The starting design is a helical minibinder of 79 residues that rests mainly on helices near the C-terminus of NrdR, a bacterial transcriptional repressor.

Target sequence: MKCPFCGHTEDRVSDSRQVDDGESIRRRRECLRCKQRFTTYERVEDVKLVVIKKDGSRQQFDRDKLIQGILKSCIKRPVTLEQIEKIVYKIENQNSNLLRKEIPTTEIGEQVMSQLKDIDEVAYIRFASVYKDFDDLQSFINELHYIMESEENTENE

Starting binder sequence: MKKELKFLLKVLEEYKEEGVTGLEELEEKLDELIEEAEEEIEEEEYEESFFALAEEFEVDPGDALEVLEALRKAVRRNQ

Here is the predicted structure of the unmutated complex.
């Protein structure tokens, strides 16, 4: 590993220990050129999601920010924090399984809506009000029919 | 759940029959209905038009008001 003191790339590992409940390996290293010691941490690569906003700007995915946005749609609704956390967990897994580094905010919104629809329809409508663009009265009518069609199919099983 | 959606559809289809098409008109209609709903709930006027509509769809008046407010918020955001 490149020495932070002299830039030489050969070292020896003198100690390795599991830390952070086994999530990281701490290695103590000694540079073979300058004999200075330094410590490195090894962990599973955390693939950080970047959210692409509608204006093209980029922000790191923020789990707590998404939870708060969903909570606002669920005010006075019988939706628990645990259910909201489960929504966000599923979104993280779906995008991790696709090995995606960047995701449009519109796609995150669609993933949230698909789960809220099965949990609470008022919360779904509230969340959709922030996410979807509507041009006229007919657009709202069409969206409501779409939702009702999905529910009727579920009930008819 | 679907009773709240049927309530909203009824409201919107009535506005469509009245010739409402644009978001500005829709907002005005929703403002009027929400104001009427708030007054009926506050004064407990159980025979008035908002309560009667909510009862037709078996929707709690409070839930009916919440979905109307969500719809108005969506209309305002898309203008």
């Amino acid at each position: 590993m490149k020495c932070p003191f002299c830039g030489h790339t050969e070292d020896r590992v003198s100690d390795s220990r599991q830390v952070d409940d086994g999530e990281s390996i701490r290695r103590r290293r000694e540079c073979l050129r300058c004999k200075q010691r330094f410590t490195t941490y090894e962990r599973v690569e955390d693939v950080k999601l970047v959210v692409i906003k509608k204006d093209g700007s980029r922000q790191q995915f923020d789990r707590d920010k998404l939870i708060q946005g969903i909570l606002k749609s669920c005010i006075k609704r019988p939706v628990t924090l645990e259910q909201i956390e489960k929504i966000v967990y599923k979104i993280e897994n779906q995008n991790s399984n696709l090995l995606r580094k960047e995701i449009p905010t519109t796609e995150i919104g669609e993933q949230v809506m698909s789960q809220l629809k099965d949990i609470d329809e008022v919360a779904y409508i509230r969340f959709a009000s922030v996410y979807k663009d509507f041009d006229d009265l007919q657009s709202f009518i069409n969206e409501l029919h779409y939702i009702m069609e999905s529910e009727e199919n579920t009930e008819n099983e | 759940m679907k009773k709240e959606l049927k309530f909203l559809l009824k409201v919107l289809e009535e506005y469509k029959e009245e010739g409402v098409t644009g978001l500005e008109e829709l907002e005005e209609k929703l403002d009027e209905l929400i104001e009427e709903a708030e007054e009926e709930i506050e004064e407990e006027e159980y025979e008035e038009s908002f309560f009667a509509l909510a009862e037709e769809f078996e929707v709690d008046p409070g839930d009916a008001l919440e979905v109307l407010e969500a719809l108005r918020k969506a209309v305002r955001r898309n203008q």

All structures, and the direction of every change in binding, are computed predictions that no measurement has confirmed.

Binder helix 1 lays L5, L8, L9 and L12 along a hydrophobic surface that includes target L137, F140, I141, L144 and M148. In the following loop, binder T21 forms a backbone hydrogen bond with target L137, and helix 2 adds L23 and L26 nearby. Helix 4 sets L71, A74 and V75 against target F140, while its D63 and E66 form salt bridges with target R77. Each trial is compared with the best design so far, called the parent sequence, and swap positions always refer to the binder.

Trial 1 swaps L to V at position 9 and L to M at position 23, and comes out behind in the prediction. Binder L9 reaches target I141, L144, H145 and M148, while L23 lies against target D135 and D136. Valine is shorter and less suited to a helix, which may matter, but the variant cannot be placed reliably. Neither swap is kept.

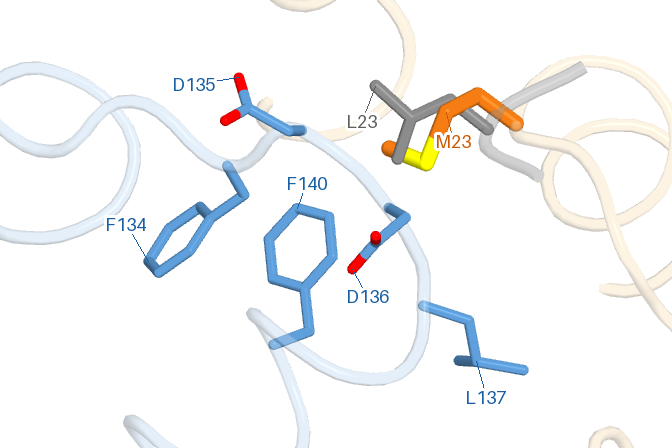
L to M at position 23 near target D135, D136 and F140, with the old side chain gray, the new one orange and target residues blue. Throughout, dashed lines are the polar contacts of just the one model drawn; only those that persist from model to model count as bonds in the text.

Trial 2, with E to I at position 4 and L to I at position 5, is favored by the calculation. Binder E4 holds a negative charge close to target E121, whereas I4 packs against target E121 and I125. Binder I5 keeps target I147 and M148 and trades E121 and I125 for L144. Relief of charge repulsion is a plausible cause, although the swaps are not tested separately. Both enter the parent sequence.

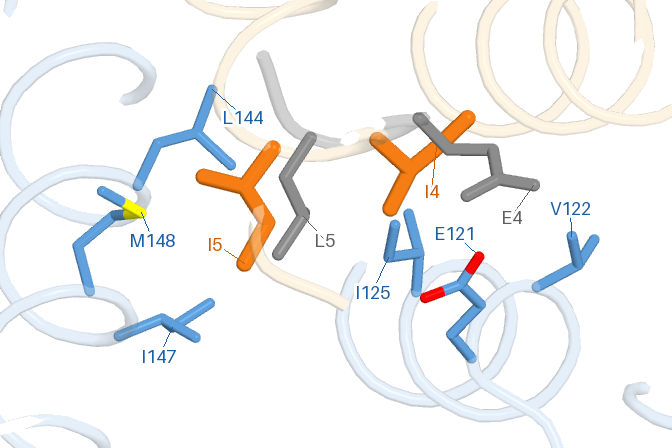
E to I at position 4 and L to I at position 5, with target E121, I125, L144 and M148.

In trial 3, L to W at position 9 and L to Y at position 23 have a negative predicted effect. Binder W9 touches target H145 and M148 but gives up I141 and L144. Binder Y23 adds hydrogen bonds to the backbone of target F134 and D136, yet binder V20 and T21 lose their hold on target L137. The larger rings may unseat this loop. The parent sequence stands.

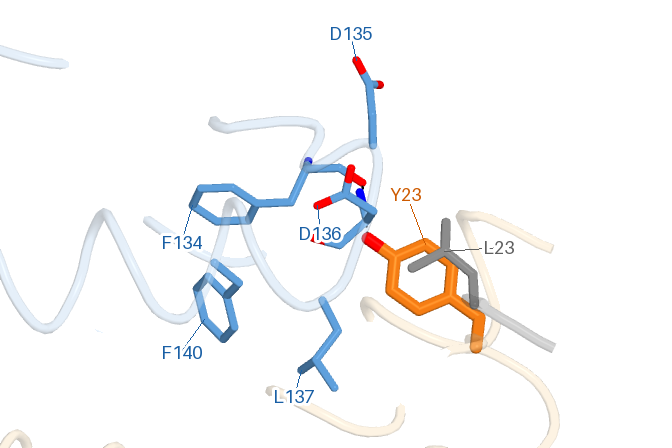
L to Y at position 23, beside target F134, D135 and D136.

Trial 4 combines L to V at position 9 with A to R at position 70 and falls far behind in the prediction. Binder A70 lies against target R126, so an arginine could bring crowding and repulsion on top of the shortened side chain at position 9. No dependable bound structure is available to check this, and both swaps are dropped.

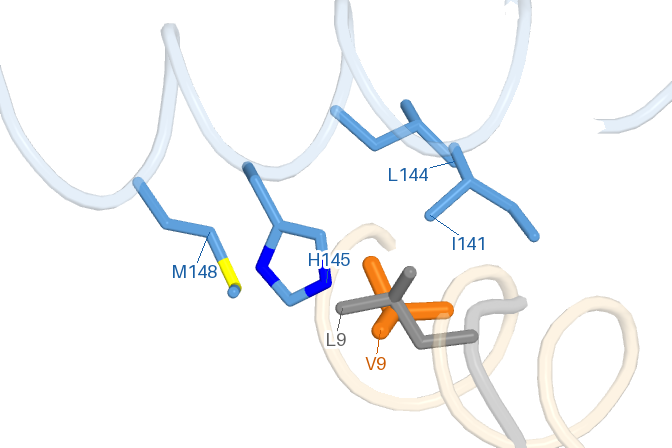
L to V at position 9, with target I141, L144, H145 and M148.

Trial 5 swaps L to R at position 26 and E to L at position 66, and the calculation strongly disfavors it. In the parent sequence, L26 contacts target L137 and F140, and E66 pairs with target R77. The variant's placement is uncertain, but putting a charge against hydrophobic residues and removing a salt bridge could each be costly. Neither swap is retained.

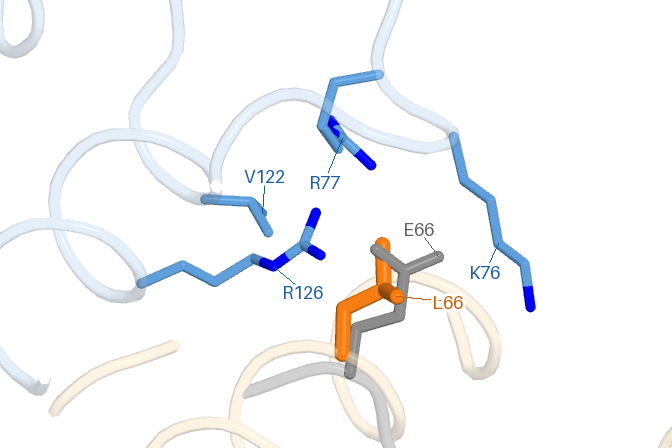
E to L at position 66, near target R77, V122 and R126.

For trial 6, V to F at position 20 and T to I at position 21, the predicted effect is negative. Both original loop residues engage target L137. Binder F20 finds no lasting contact, I21 only grazes L137 without the backbone hydrogen bond, and binder L26 loses target F140. The new side chains probably alter how the loop's backbone sits. The parent sequence is unchanged.

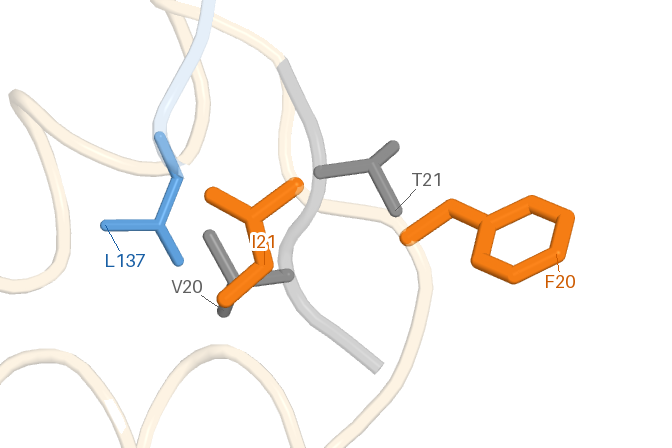
V to F at position 20 and T to I at position 21, beside target L137.

Trial 7 introduces K to H at position 2 and E to K at position 55, and comes out ahead in the prediction. Like the lysine, binder H2 contacts target M148, but it also hydrogen-bonds to target E121 and rests against E151. Position 55, in helix 3, has no stable target contact with either residue. The contacts point to the histidine, though the shift in overall charge could also contribute. Both swaps are carried forward.

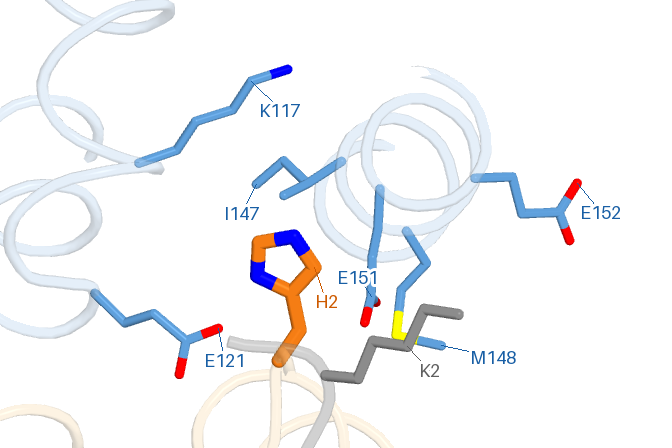
K to H at position 2, among target K117, E121, M148 and E151.

Trial 8 swaps I to M at position 5, K to F at position 16, D to N at position 63 and V to Y at position 75, with a strongly negative predicted effect. Binder I5 normally meets target L144, I147 and M148, K16 hydrogen-bonds to target Q138, D63 pairs with target R77, and V75 touches target F140. With so many sites altered and no trustworthy pose, the cause cannot be assigned. The swaps are discarded.

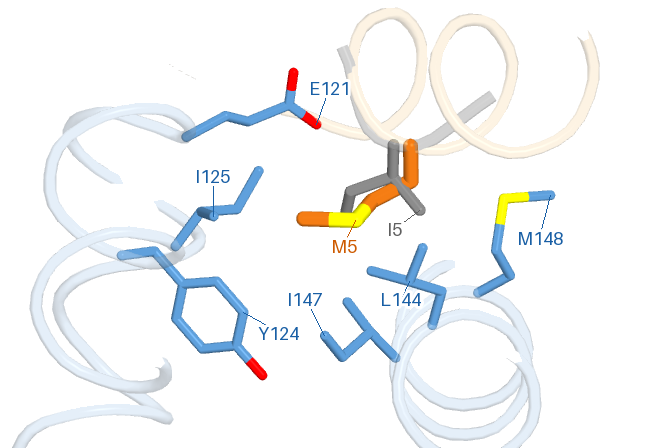
I to M at position 5, with the variant overlaid on the earlier design's pose near target L144, I147 and M148.

Trial 9, L to M at position 23 with A to K at position 52, comes out about level in the prediction. Binder M23 keeps the leucine's contacts with target D135 and D136, and position 52 stays out of the interface. Binder K16 gains packing against target Q138, while the backbone bond from T21 to target L137 is among the contacts lost. Methionine thus seems tolerated, which casts suspicion on the valine in trial 1. The parent sequence stays.

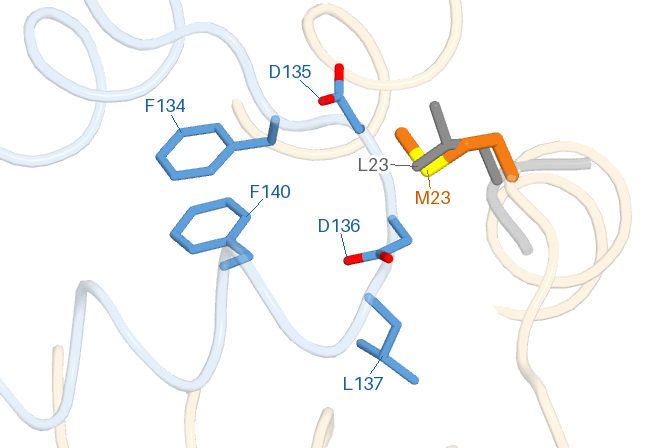
L to M at position 23, alongside target D135, D136 and F140.

Trial 10 swaps I to K at position 4, Y to E at position 46, L to M at position 71 and K to L at position 73, and is favored by the calculation. The backbones of binder K4 and I5 now hydrogen-bond to target E121, and binder H2 bonds to target D118. An acidic side chain suits the free amide groups at the start of a helix, and lysine may encourage this arrangement despite lying near target R77. Binder M71 keeps the contact with target F140, while positions 46 and 73 make no lasting contact. Some packing against target V122 and F140 is lost elsewhere. All four swaps are kept, though none can be credited alone.

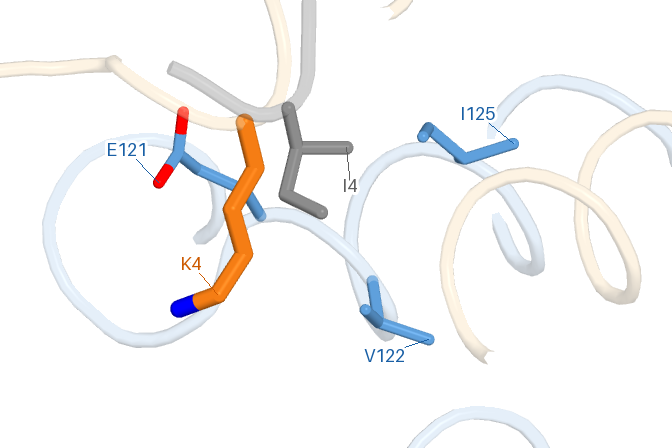
I to K at position 4, with target E121, V122 and I125.

In trial 11, K to W at position 4, L to M at position 9, L to P at position 26 and N to D at position 78 come out far behind in the prediction. The binder shifts on the target. Its W4 still engages target E121, but M9 merely brushes target I141, P26 scarcely reaches target L137, and D78 loses the asparagine's bonds to the backbone of target S129 and F134. Proline may also distort helix 2. Nothing is carried forward.

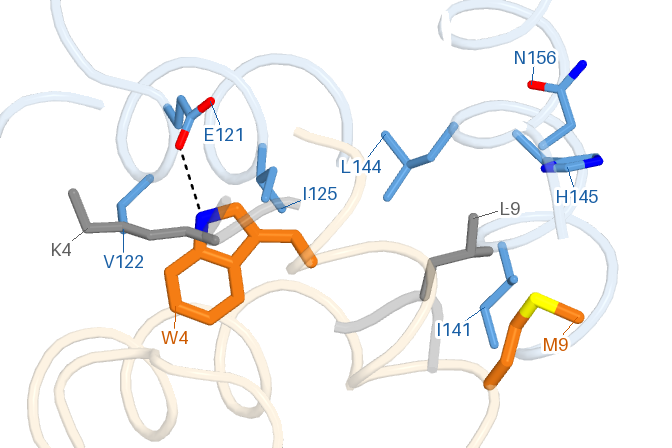
K to W at position 4 and L to M at position 9, with target E121, I125, I141 and L144.

Trial 12 pairs I to P at position 5 with A to Q at position 74 and is strongly disfavored by the calculation. Proline has no amide hydrogen, and binder P5 loses the backbone bond to target E121 along with packing against Y124 and L144. Binder K4 loses its backbone bond too. Binder Q74 adds a hydrogen bond to target S129, apparently too little to compensate. The parent sequence is retained.

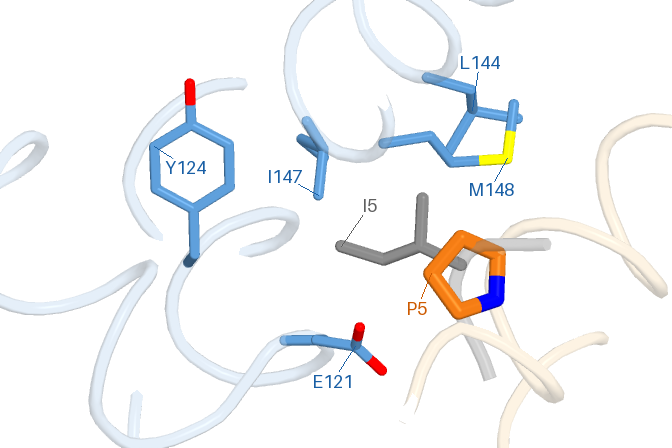
I to P at position 5, near target E121, Y124, L144 and M148.

With T to D at position 21 and F to K at position 57, trial 13 leaves the prediction essentially unchanged. Binder D21 sits near the like charge of target D136 but preserves the backbone bond to L137, and position 57 has no steady contact before or after. The shape of the loop may matter more than the threonine itself. Neither swap is adopted.

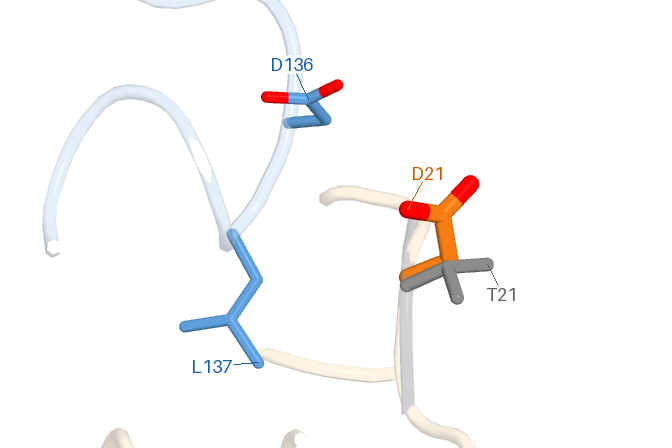
T to D at position 21, beside target D136 and L137.

Trial 14 swaps K to L at position 4 and E to R at position 66, and its predicted effect is negative. Binder L4 keeps both the backbone bond and the packing with target E121. Binder R66 touches target V122 but forfeits the salt bridge with target R77 and approaches the positive target R126. The charge reversal is the more visible liability, though it is not isolated. Both swaps are dropped.

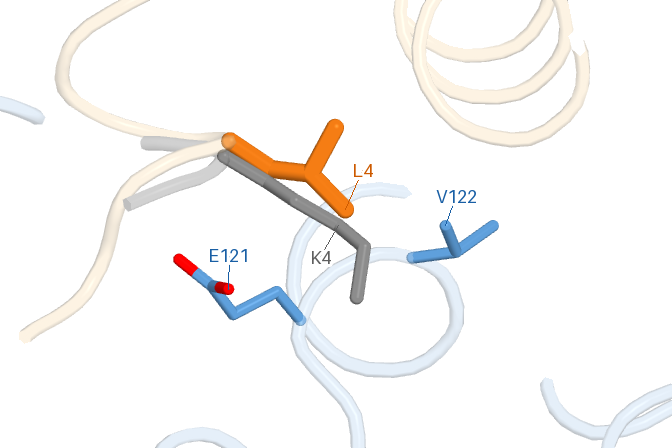
K to L at position 4, with target E121 and V122.

Trial 15, comprising I to L at position 5, P to V at position 61, V to I at position 75 and N to R at position 78, comes out behind in the prediction. Binder L5 contacts target I125 in place of L144 and M148, and position 61 remains out of contact. Binder I75 and A74 both lose target F140, while R78 bonds to the backbone of target K132 instead of F134. Looser seating of helices 1 and 4 may be responsible. The parent sequence stands.

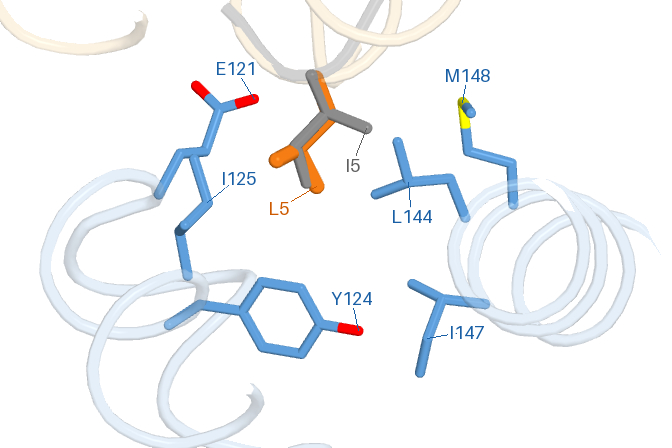
I to L at position 5, among target Y124, I125, L144 and M148.

In trial 16, K to A at position 16 and V to A at position 67 have a positive predicted effect. Binder A16 gives up the lysine's hydrogen bond to target Q138 and only skims L137 and I141. Position 67 is in marginal contact with target V122 either way, and binder L8 loses target L144. The contacts do not explain the gain, although alanine's preference for helices might contribute. Both swaps join the parent sequence.

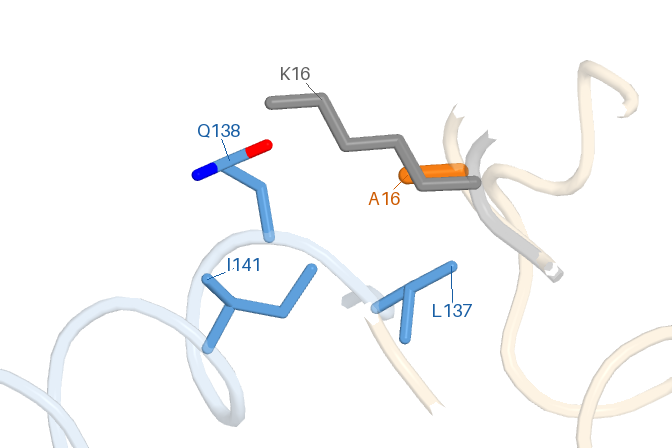
K to A at position 16, near target L137, Q138 and I141.

Trial 17 swaps K to I at position 4 and K to R at position 6, and the calculation disfavors it. Binder I4 keeps the contacts with target E121, and R6 still lies against target M148. However, binder H2 loses its hydrogen bonds to target K117 and D118, and I5 loses packing against target E121. These losses may outweigh the salt bridges gained by binder D63 and E66. Neither swap is kept.

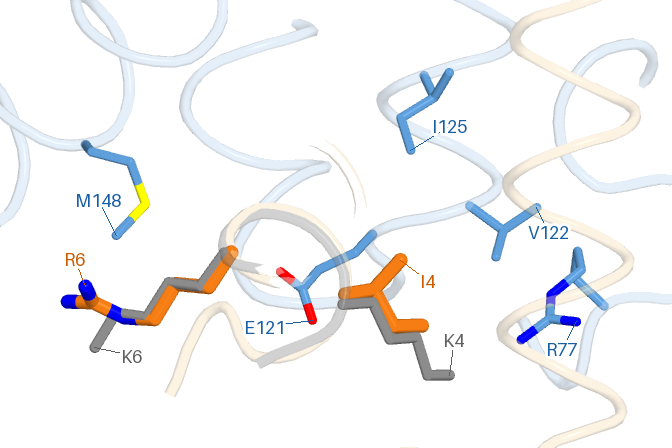
K to I at position 4 and K to R at position 6, with target R77, E121 and M148.

The best design is that of trial 16, which accumulates the swaps of trials 2, 7, 10 and 16. It comes out far ahead of the start in the prediction, with a confidently modelled interface.

Final binder sequence: MHKKIKFLLKVLEEYAEEGVTGLEELEEKLDELIEEAEEEIEEEEEEESFFALAKEFEVDPGDALEALEAMRLAVRRNQ

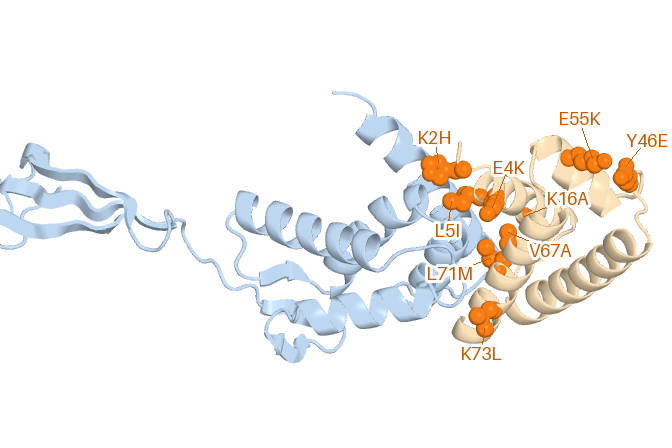
The whole final complex, with the target pale blue, the binder pale orange and side chains that differ from the start as orange spheres.

Against NrdR, the predictions favor a binder that covers the hydrophobic surface from target L137 to M148 with medium-sized nonpolar side chains: I5, L9, L12, V20, L26, M71 and V75, with small alanines at 70 and 74 and leucine or methionine at 23. Polar contacts frame this patch. The backbone at the start of binder helix 1 bonds to target E121, with histidine at 2 and lysine at 4 in the best combination. Binder position 21 pairs with the backbone of target L137, E66 with the charge of target R77, and N78 with the backbone of target S129 and F134.

Because every trial combines swaps, preferences at single positions remain inferences. With that caution, the predictions argue against replacing binder L9, placing proline at 5 or 26, adding aromatic bulk at 20, 23 or 75, and introducing arginine at 26, 66 or 70.